# Fitting a nanobody to a GIY-YIG nuclease family protein

How does a binder cover greasy side chains without stranding the polar backbone between them? That is the problem posed by our target, a GIY-YIG nuclease family protein from the PVC group. Its site mixes helices, strands and loops, and any polar group that loses water there needs another partner.

The target: MPDIHRVPGVCRANPLTPTIFIMYFVYILQSLSSGRFYIGSTDNILRRFHEHQSGFTKSTRNRGPWHMPYYEIHKDRSAATNRERELKRKKSAESIRRIISHG

The starting nanobody: QVQLQESGGGLVQAGGSLRLSCAVSGITVSNKNLYWYRQAPGKQRELVAIILSRGFIDYADSAKGRFTISRDNTKNTVYLQMDNLKPEDTAVYYCNAETKYGSYWGQGTQVTVSS

Here is the predicted structure of the unmutated complex.
């Protein structure tokens, strides 16, 4: 059974030199004030979320505070970018809520 | 009524350790996004550690390798273990919980690291 919650681990061919995998995130934010959704992708979820909450991103500025009800992890940037586009093509809030609840 | 209460701050010499605790009531911590922030005097508040609802953990670059976030579901408490503390870690530390109903903050605990 595939473990969909398994974060890709460091593949240790050499225990003295850890191998770092870059993980790519596709995430959904929801405004606590308006209920509006924002969909994005990043290779650094902590920094990116902080940018959204701090008003450094134009599209989410002054529309927060934001929470992140959903994220998914991808092995490479093109997979994450393609998934982000797929989610953005969902035109209704109901479609987005369904993704959040079913994962 | 959701309440967050930080404790465990204090004065410590550089190289020392502190464990911050955030006792939570009114919600359970087990499936929430939980965060530690800090704010030094005259600076913007910064996010230093996250533990997301499905267990992903990450740290700001300034904290990696020195700080460890964790949660204890039986005590409904979130921790920040801070090791090898440096004077630049001096700040008020806040825990934050996010739910679909709101964003909840503690009052903060002061950490002071002397050289």
């Amino acid at each position: 059974m595939p473990d969909i919650h398994r974060v890709p681990g460091v593949c240790r061919a050499n225990p003295l030199t850890p191998t770092i995998f870059i993980m790519y995130f596709v995430y959904i934010l929801q405004s606590l004030s308006s209920g509006r959704f924002y969909i994005g992708s990043t290779d650094n979820i902590l920094r990116r979320f902080h940018e959204h909450q701090s008003g450094f991103t134009k599209s989410t500025r002054n529309r927060g505070p934001w929470h992140m009800p959903y994220y998914e992890i991808h092995k490479d940037r093109s997979a994450a970018t393609n998934r982000e586009r797929e989610l953005k093509r969902k035109k209704s809030a109901e479609s987005i809520r369904r993704i959040i609840s079913h994962g | 009524q959701v309440q967050l209460q930080e404790s465990g701050g204090g004065l410590v010499q550089a190289g020392g350790s502190l464990r911050l605790s955030c006792a939570v009531s009114g919600i359970t911590v087990s499936n929430k996004n939980l965060y530690w922030y800090r704010q030094a005097p005259g600076k913007q508040r910064e996010l230093v550690a996250i533990i997301l609802s499905r267990g992903f953990i990450d740290y700001a670059d300034s904290a990696k390798g020195r700080f460890t976030i964790s949660r204890d579901n039986t005590k409904n408490t979130v921790y920040l273990q801070m090791d090898n503390l440096k004077p630049e870690d001096t700040a008020v530390y806040y825990c934050n919980a996010e739910t679909k109903y709101g964003s909840y903050w503690g009052q903060g605990t002061q950490v002071t690291v002397s050289s």

Every structure and binding verdict here is computed, with no experiment behind it. Numbering runs sequentially along each chain rather than by an antibody scheme, and each mutant is made from the best design so far and compared with it.

## CDR3 and the aromatic ring of CDR2

What impact does Ser103Ala, in the binder's CDR3 loop, have on predicted binding strength?

Prediction: it increases, and the replacement is kept. Serine and alanine both just graze target Leu32, while binder Arg54 gains a backbone hydrogen bond to target Tyr71. Shedding a hydroxyl beside a leucine may help, though the local contacts explain little.

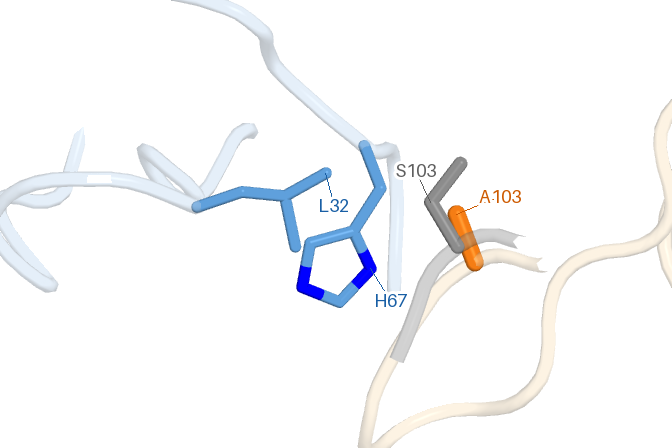
Ser103Ala near target Leu32 and His67, with the old binder laid onto the new pose, the old side chain gray, the new orange and the target blue. Here and below, any dashes link polar atoms that lie close in one sampled model; the text counts only contacts that most of the models share.

What does Phe56Leu, in CDR2, do to modelled binding?

Prediction: it impairs binding severely. The ring rests against target Met23, Phe25, Ile45 and Ile73, whereas the leucine mutant has no reliable placement. Leucine is also greasy, but probably too small or wrongly shaped for this patch.

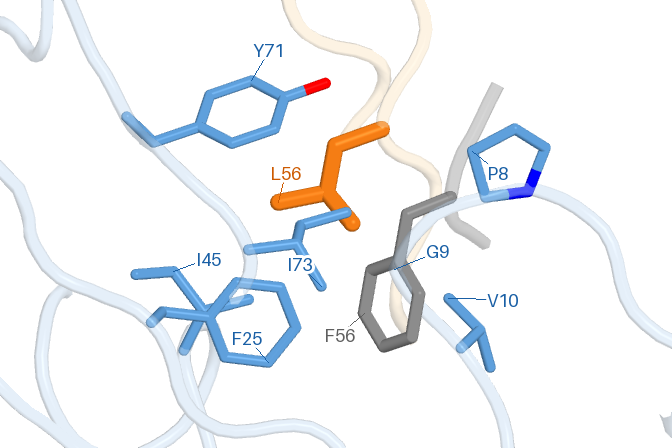
Phe56Leu among target Phe25, Ile45, Tyr71 and Ile73.

Following Tyr101Phe in CDR3, how does the binder compare with the best design so far?

Prediction: it binds better, and Phe101 is carried forward. The tyrosine has no lasting target contact, and phenylalanine only brushes target His67. Losing the hydroxyl may let the ring settle closer, but so light a touch is thin evidence.

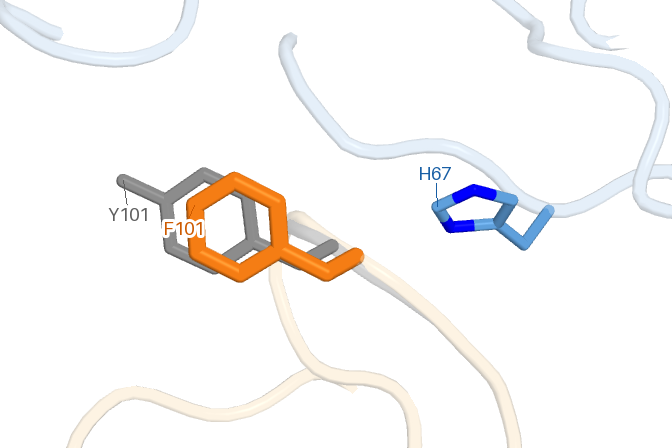
Tyr101Phe beside target His67.

Is Lys100Pro, next door, expected to be affinity-enhancing, affinity-reducing or neutral?

Prediction: strongly affinity-reducing. The binder's lysine lies against target Ile100 and hydrogen-bonds to its backbone. Proline merely skims target Leu32 and His67, and binder Thr99 loses its backbone hydrogen bond to His67. The rigid ring probably bends the loop as well as removing lysine's reach.

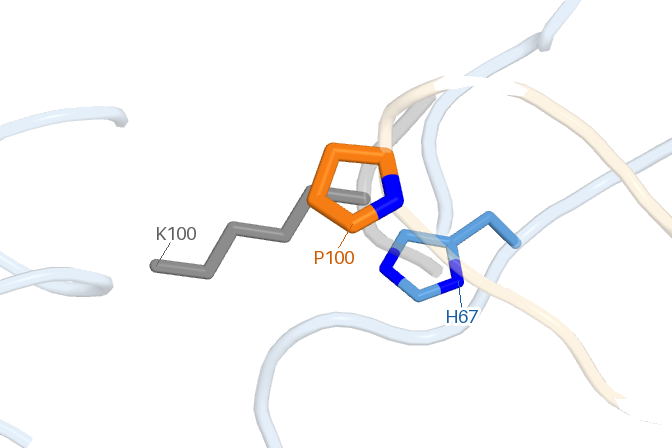
Lys100Pro near target His67, with the old binder laid onto the new pose.

True or false: with Phe101 now present, the Phe56Leu mutant is predicted to bind less tightly than the best design so far?

Prediction: true, far less tightly. Phenylalanine covers target Met23, Phe25 and Ile45, and leucine again yields no trustworthy complex. The change in CDR3 apparently cannot compensate.

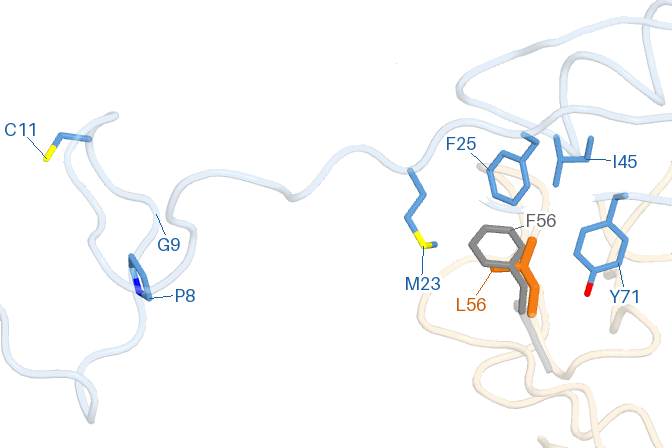
Phe56Leu with target Met23, Phe25, Ile45 and Tyr71.

## CDR1 and its surroundings

Would Tyr35Leu, in CDR1, outcompete the best design so far for the target?

Prediction: no, it would plausibly lose by a wide margin. Both side chains meet target Phe49, but other contacts shift. Binder Ile50 gains contact with Phe49, and binder Phe56 gains contact and a backbone hydrogen bond with target Tyr71. Meanwhile binder Leu52 leaves target Met68, and binder Arg54 loses its backbone bond to Tyr71. The aromatic ring may therefore set how the whole nanobody sits.

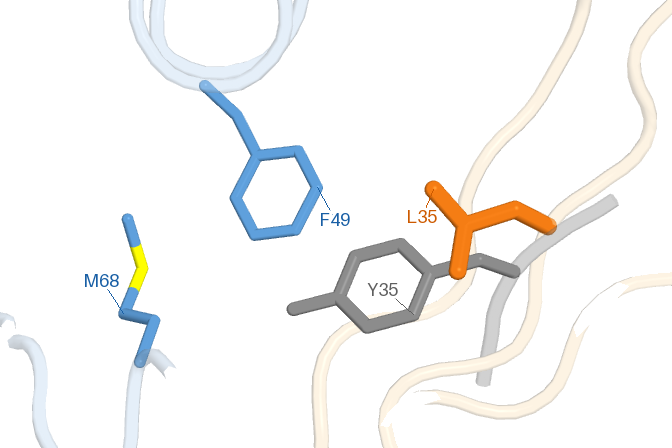
Tyr35Leu beside target Phe49 and Met68.

How does Asn33Val, also in CDR1, affect computed binding strength?

Prediction: it falls sharply. Asparagine hydrogen-bonds to the backbone of target Met68, and the valine mutant finds no convincing position. Valine's side chain cannot make that bond, so it may leave a backbone group unpartnered.

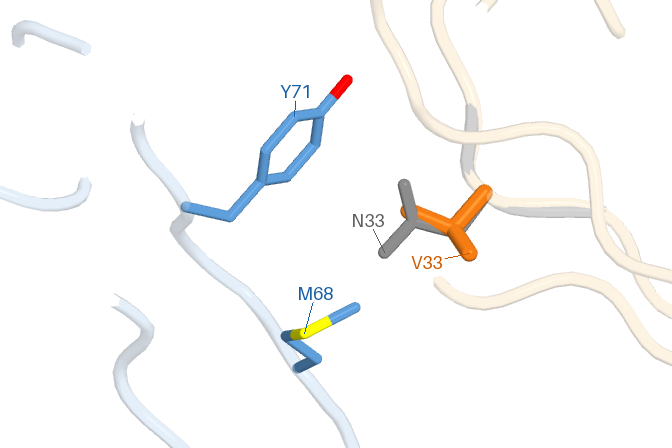
Asn33Val laid onto the earlier design's pose, near target Met68 and Tyr71.

What do Tyr35Phe in CDR1 and Leu52Asn in CDR2 together do to modelled binding?

Prediction: they impair it greatly. Tyr35 leans on target Phe49, and Leu52 on target Met68 and Tyr71, while the mutant's placement is uncertain. One replacement removes a hydroxyl and the other puts an amide among greasy neighbours, but we cannot divide the blame.

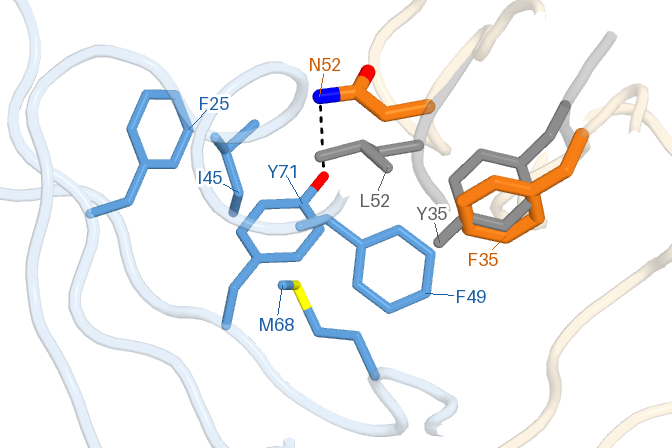
Leu52Asn and Tyr35Phe with target Phe49, Met68 and Tyr71.

## Along CDR2

Following Leu52Glu alone, how does the binder compare with the best design so far?

Prediction: it binds much worse. Leucine's contacts with target Met68 and Tyr71 give way to an unresolved complex. The likely cost is stripping water from a carboxylate to fit it into a hydrophobic spot.

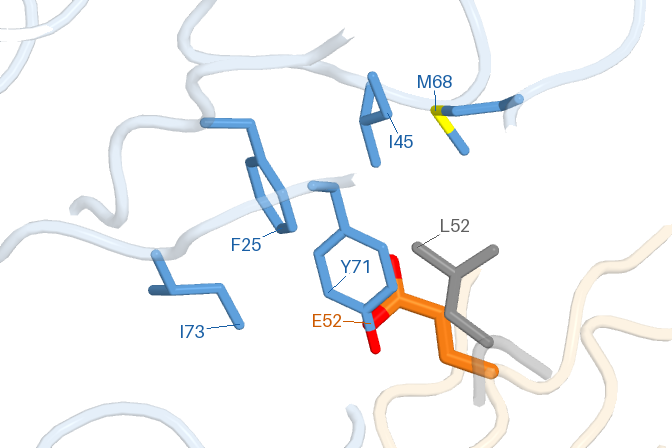
Leu52Glu laid onto the earlier design's pose, among target Ile45, Met68 and Tyr71.

How would you classify the expected affinity of Arg54Glu: enhanced, reduced or unchanged?

Prediction: greatly reduced. Arginine lies along target Tyr71 and hydrogen-bonds to that residue through both its backbone and its side chain. With glutamate, no dependable arrangement emerges. The reversed charge, the shorter reach or both could be responsible.

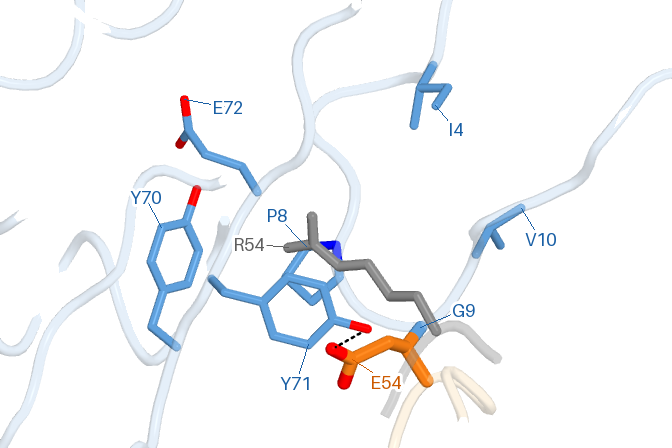
Arg54Glu near target Tyr70, Tyr71 and Glu72.

True or false: Asp58Tyr is predicted to bind less tightly than the best design so far?

Prediction: true, and by a lot. Aspartate only lightly touches target Asn44 and Leu46, yet the mutant cannot be placed with confidence. Those faint contacts do not explain the loss, though there may be no room for a ring.

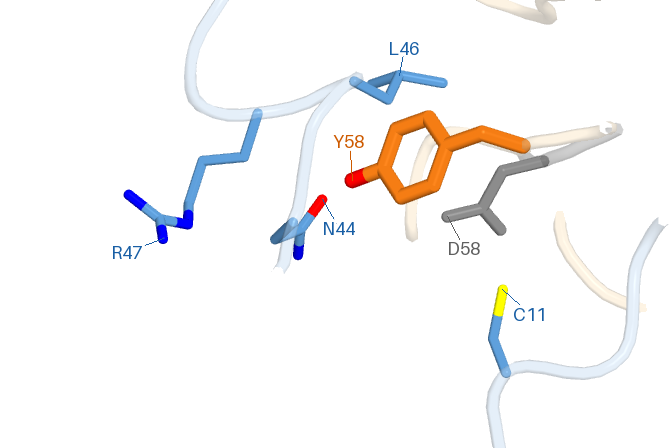
Asp58Tyr laid onto the earlier design's pose, near target Asn44, Leu46 and Arg47.

## CDR2 and CDR3 together

Would a mutant with Gly55Phe in CDR2 and Phe101Ile in CDR3 outcompete the best design so far?

Prediction: no, it would plausibly lose heavily. Gly55 grazes target Tyr71 and Phe101 grazes target His67, whereas the mutant has no settled binding mode. Glycine permits tight turns that a bulky residue may disrupt, but neither replacement is tested alone.

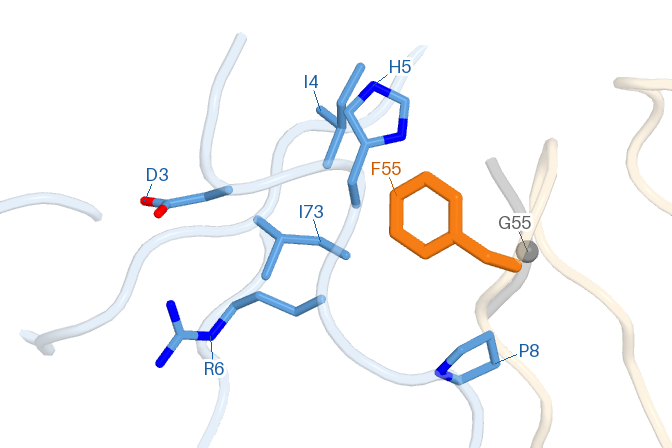
Gly55Phe laid onto the earlier design's pose, near target Ile4, Arg6, Pro8 and Ile73.

What impact do Ile57Pro in CDR2 and Lys100Ser in CDR3 have on predicted binding strength?

Prediction: it drops steeply. Ile57 skims target Pro8 and Gly9, and binder Lys100 holds target Ile100 by contact and a hydrogen bond. The mutant gives no credible complex. Proline may distort the backbone, serine may be too short, or both.

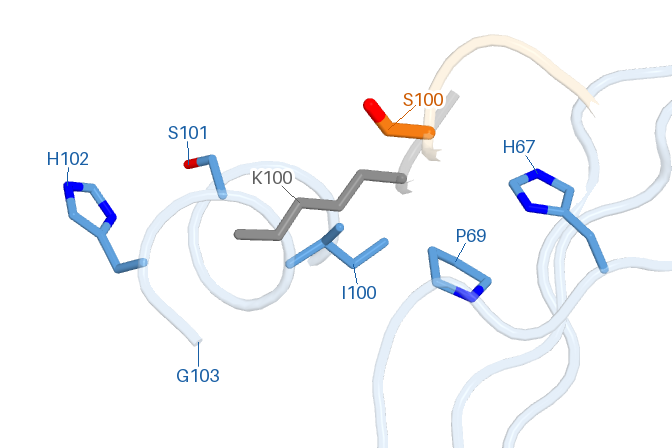
Lys100Ser laid onto the earlier design's pose, near target His67, Pro69 and Ile100.

What do Ile50Leu in CDR2 and Gly102Ser in CDR3 do to modelled binding?

Prediction: they enhance it, and both are kept. Before and after, binder position 50 sits against target Leu46, and position 102 brushes target Leu32 and His67. The contacts do not reveal the cause.

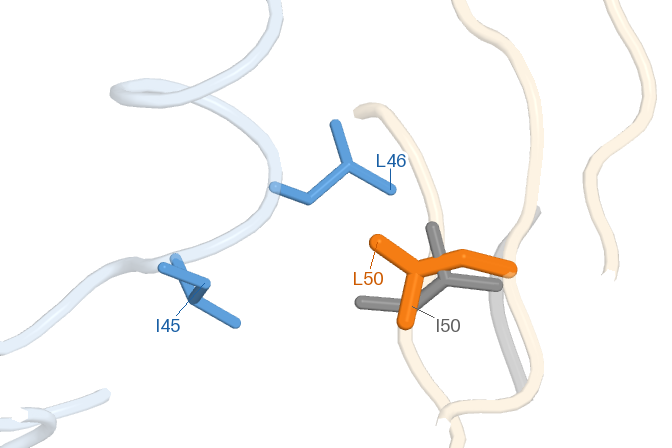
Ile50Leu beside target Ile45 and Leu46.

Following Leu52Val in CDR2 and Glu98Asp in CDR3, how does the binder compare with the best design so far?

Prediction: it binds far worse. Leu52 now reaches target Ile45, Met68 and Tyr71, while Glu98 lies against target His67 and hydrogen-bonds to the Met68 backbone. The mutant has no reliable fit. Each replacement preserves the chemistry but removes a carbon, suggesting that reach matters for at least one.

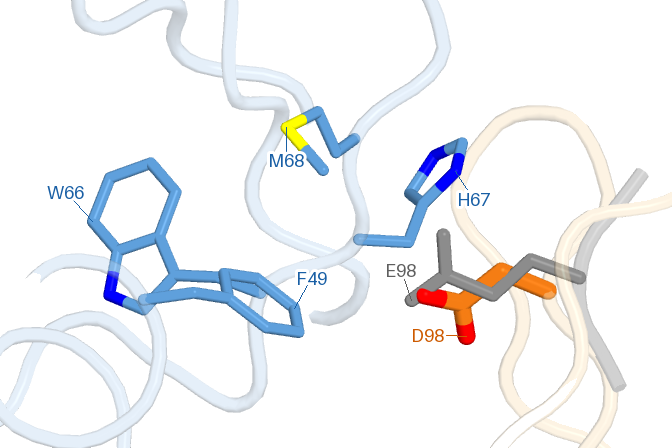
Glu98Asp laid onto the earlier design's pose, near target Trp66, His67 and Met68.

## CDR2 against the target's helix and strands

Is the reversal Leu50Ile, with Ser102 retained, expected to be affinity-enhancing, affinity-reducing or neutral?

Prediction: roughly neutral, so Leu50 stays. Either isomer meets target Leu46, although binder Asp58 loses its contact with that residue. This points to Gly102Ser as the likelier source of the earlier gain, perhaps because serine steadies the loop.

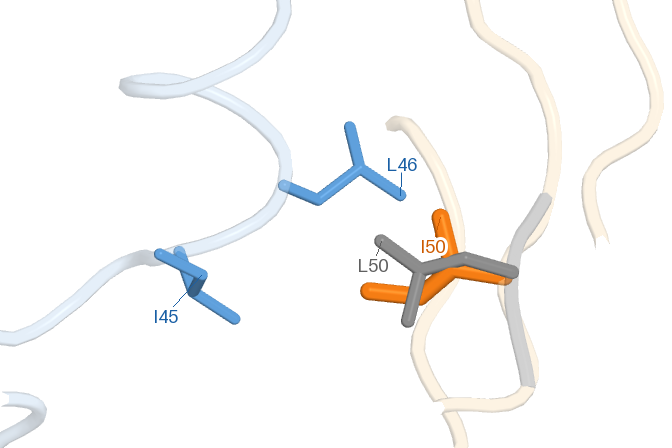
Leu50Ile beside target Ile45 and Leu46.

True or false: Phe56Glu is predicted to bind less tightly than the best design so far?

Prediction: true, much less tightly. Glutamate keeps contact with target Phe25 but trades Met23 and Ile45 for Tyr71 and Ile73, hydrogen-bonding to Tyr71. Binder Leu52 gains contact with Phe25, while binder Gln44 loses its bond to the backbone of target Ser54. A new hydrogen bond apparently cannot repay the loss of a ring from a greasy patch.

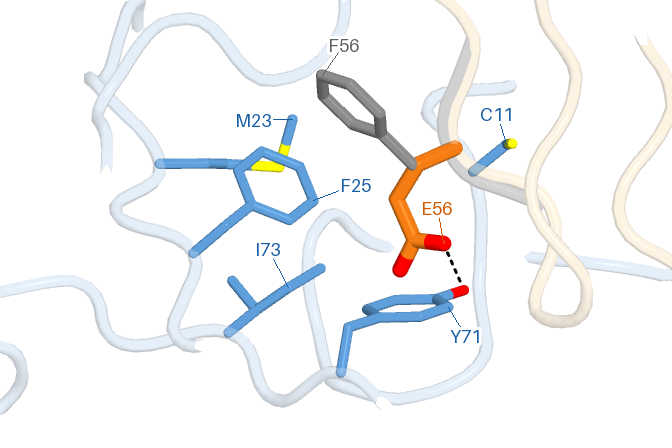
Phe56Glu among target Met23, Phe25, Tyr71 and Ile73, with the old binder laid onto the new pose.

Would Arg54Lys outcompete the best design so far?

Prediction: plausibly not; they look evenly matched, and Arg54 stays. Lysine keeps the contact with target Tyr71 and the hydrogen bond made by the binder's backbone, but lacks arginine's side-chain bond. Set beside Arg54Glu, this suggests that length or positive charge matters more than that bond.

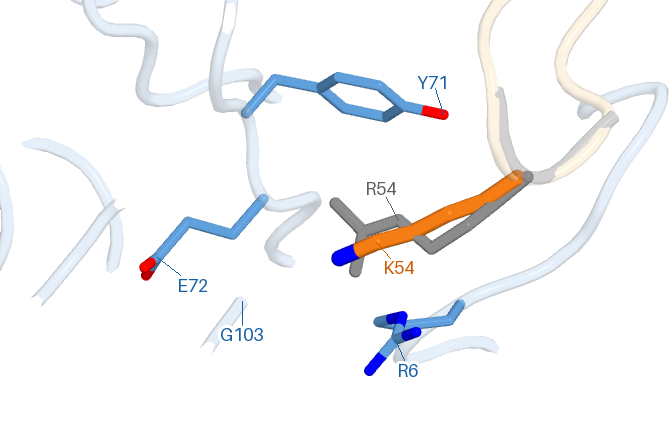
Arg54Lys near target Arg6, Tyr71 and Glu72.

## The whole interface

The best design overall carries Ile50Leu, Tyr101Phe, Gly102Ser and Ser103Ala. It is predicted to bind far better than the starting nanobody, and its interface is modelled with confidence.

Its sequence: QVQLQESGGGLVQAGGSLRLSCAVSGITVSNKNLYWYRQAPGKQRELVALILSRGFIDYADSAKGRFTISRDNTKNTVYLQMDNLKPEDTAVYYCNAETKFSAYWGQGTQVTVSS

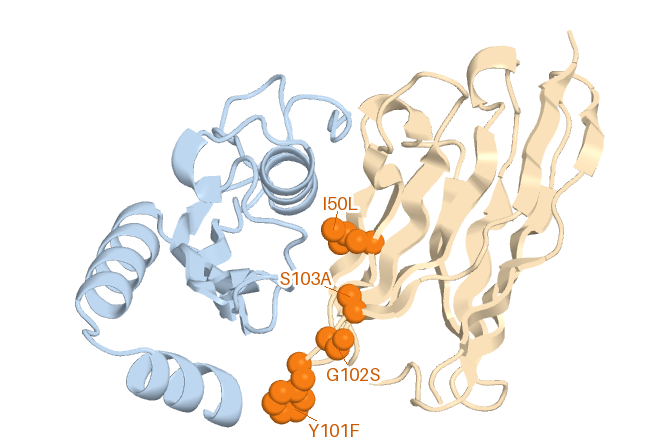
The final complex, with the target pale blue, the binder pale orange and the side chains that differ from the start as orange spheres.

So what does this target want? In CDR2, the predictions favor well-fitted hydrophobic side chains: an aromatic Phe56 over target Met23, Phe25 and Ile45, Leu52 against target Ile45, Met68 and Tyr71, and leucine or isoleucine at position 50 against target Leu46. They also favor a long, positive residue at binder position 54 along Tyr71 and, in CDR1, Tyr35 against target Phe49.

Around this core, the modelled binder offers polar partners to the target's backbone: Asn33 and Glu98 to target Met68, and Lys100 to target Ile100. The framework contacts, Gln44 with target Ser54 and Leu47 with target Leu46 and His50, are untested by replacement.

The predictions disfavor acidic residues at binder positions 52, 54 and 56, leucine in place of the rings at 35 and 56, valine at 33, tyrosine at 58 and proline at 100. They favor preserving the hydrophobic core and its backbone partners while making modest changes at the lightly touching CDR3 rim, positions 101 to 103.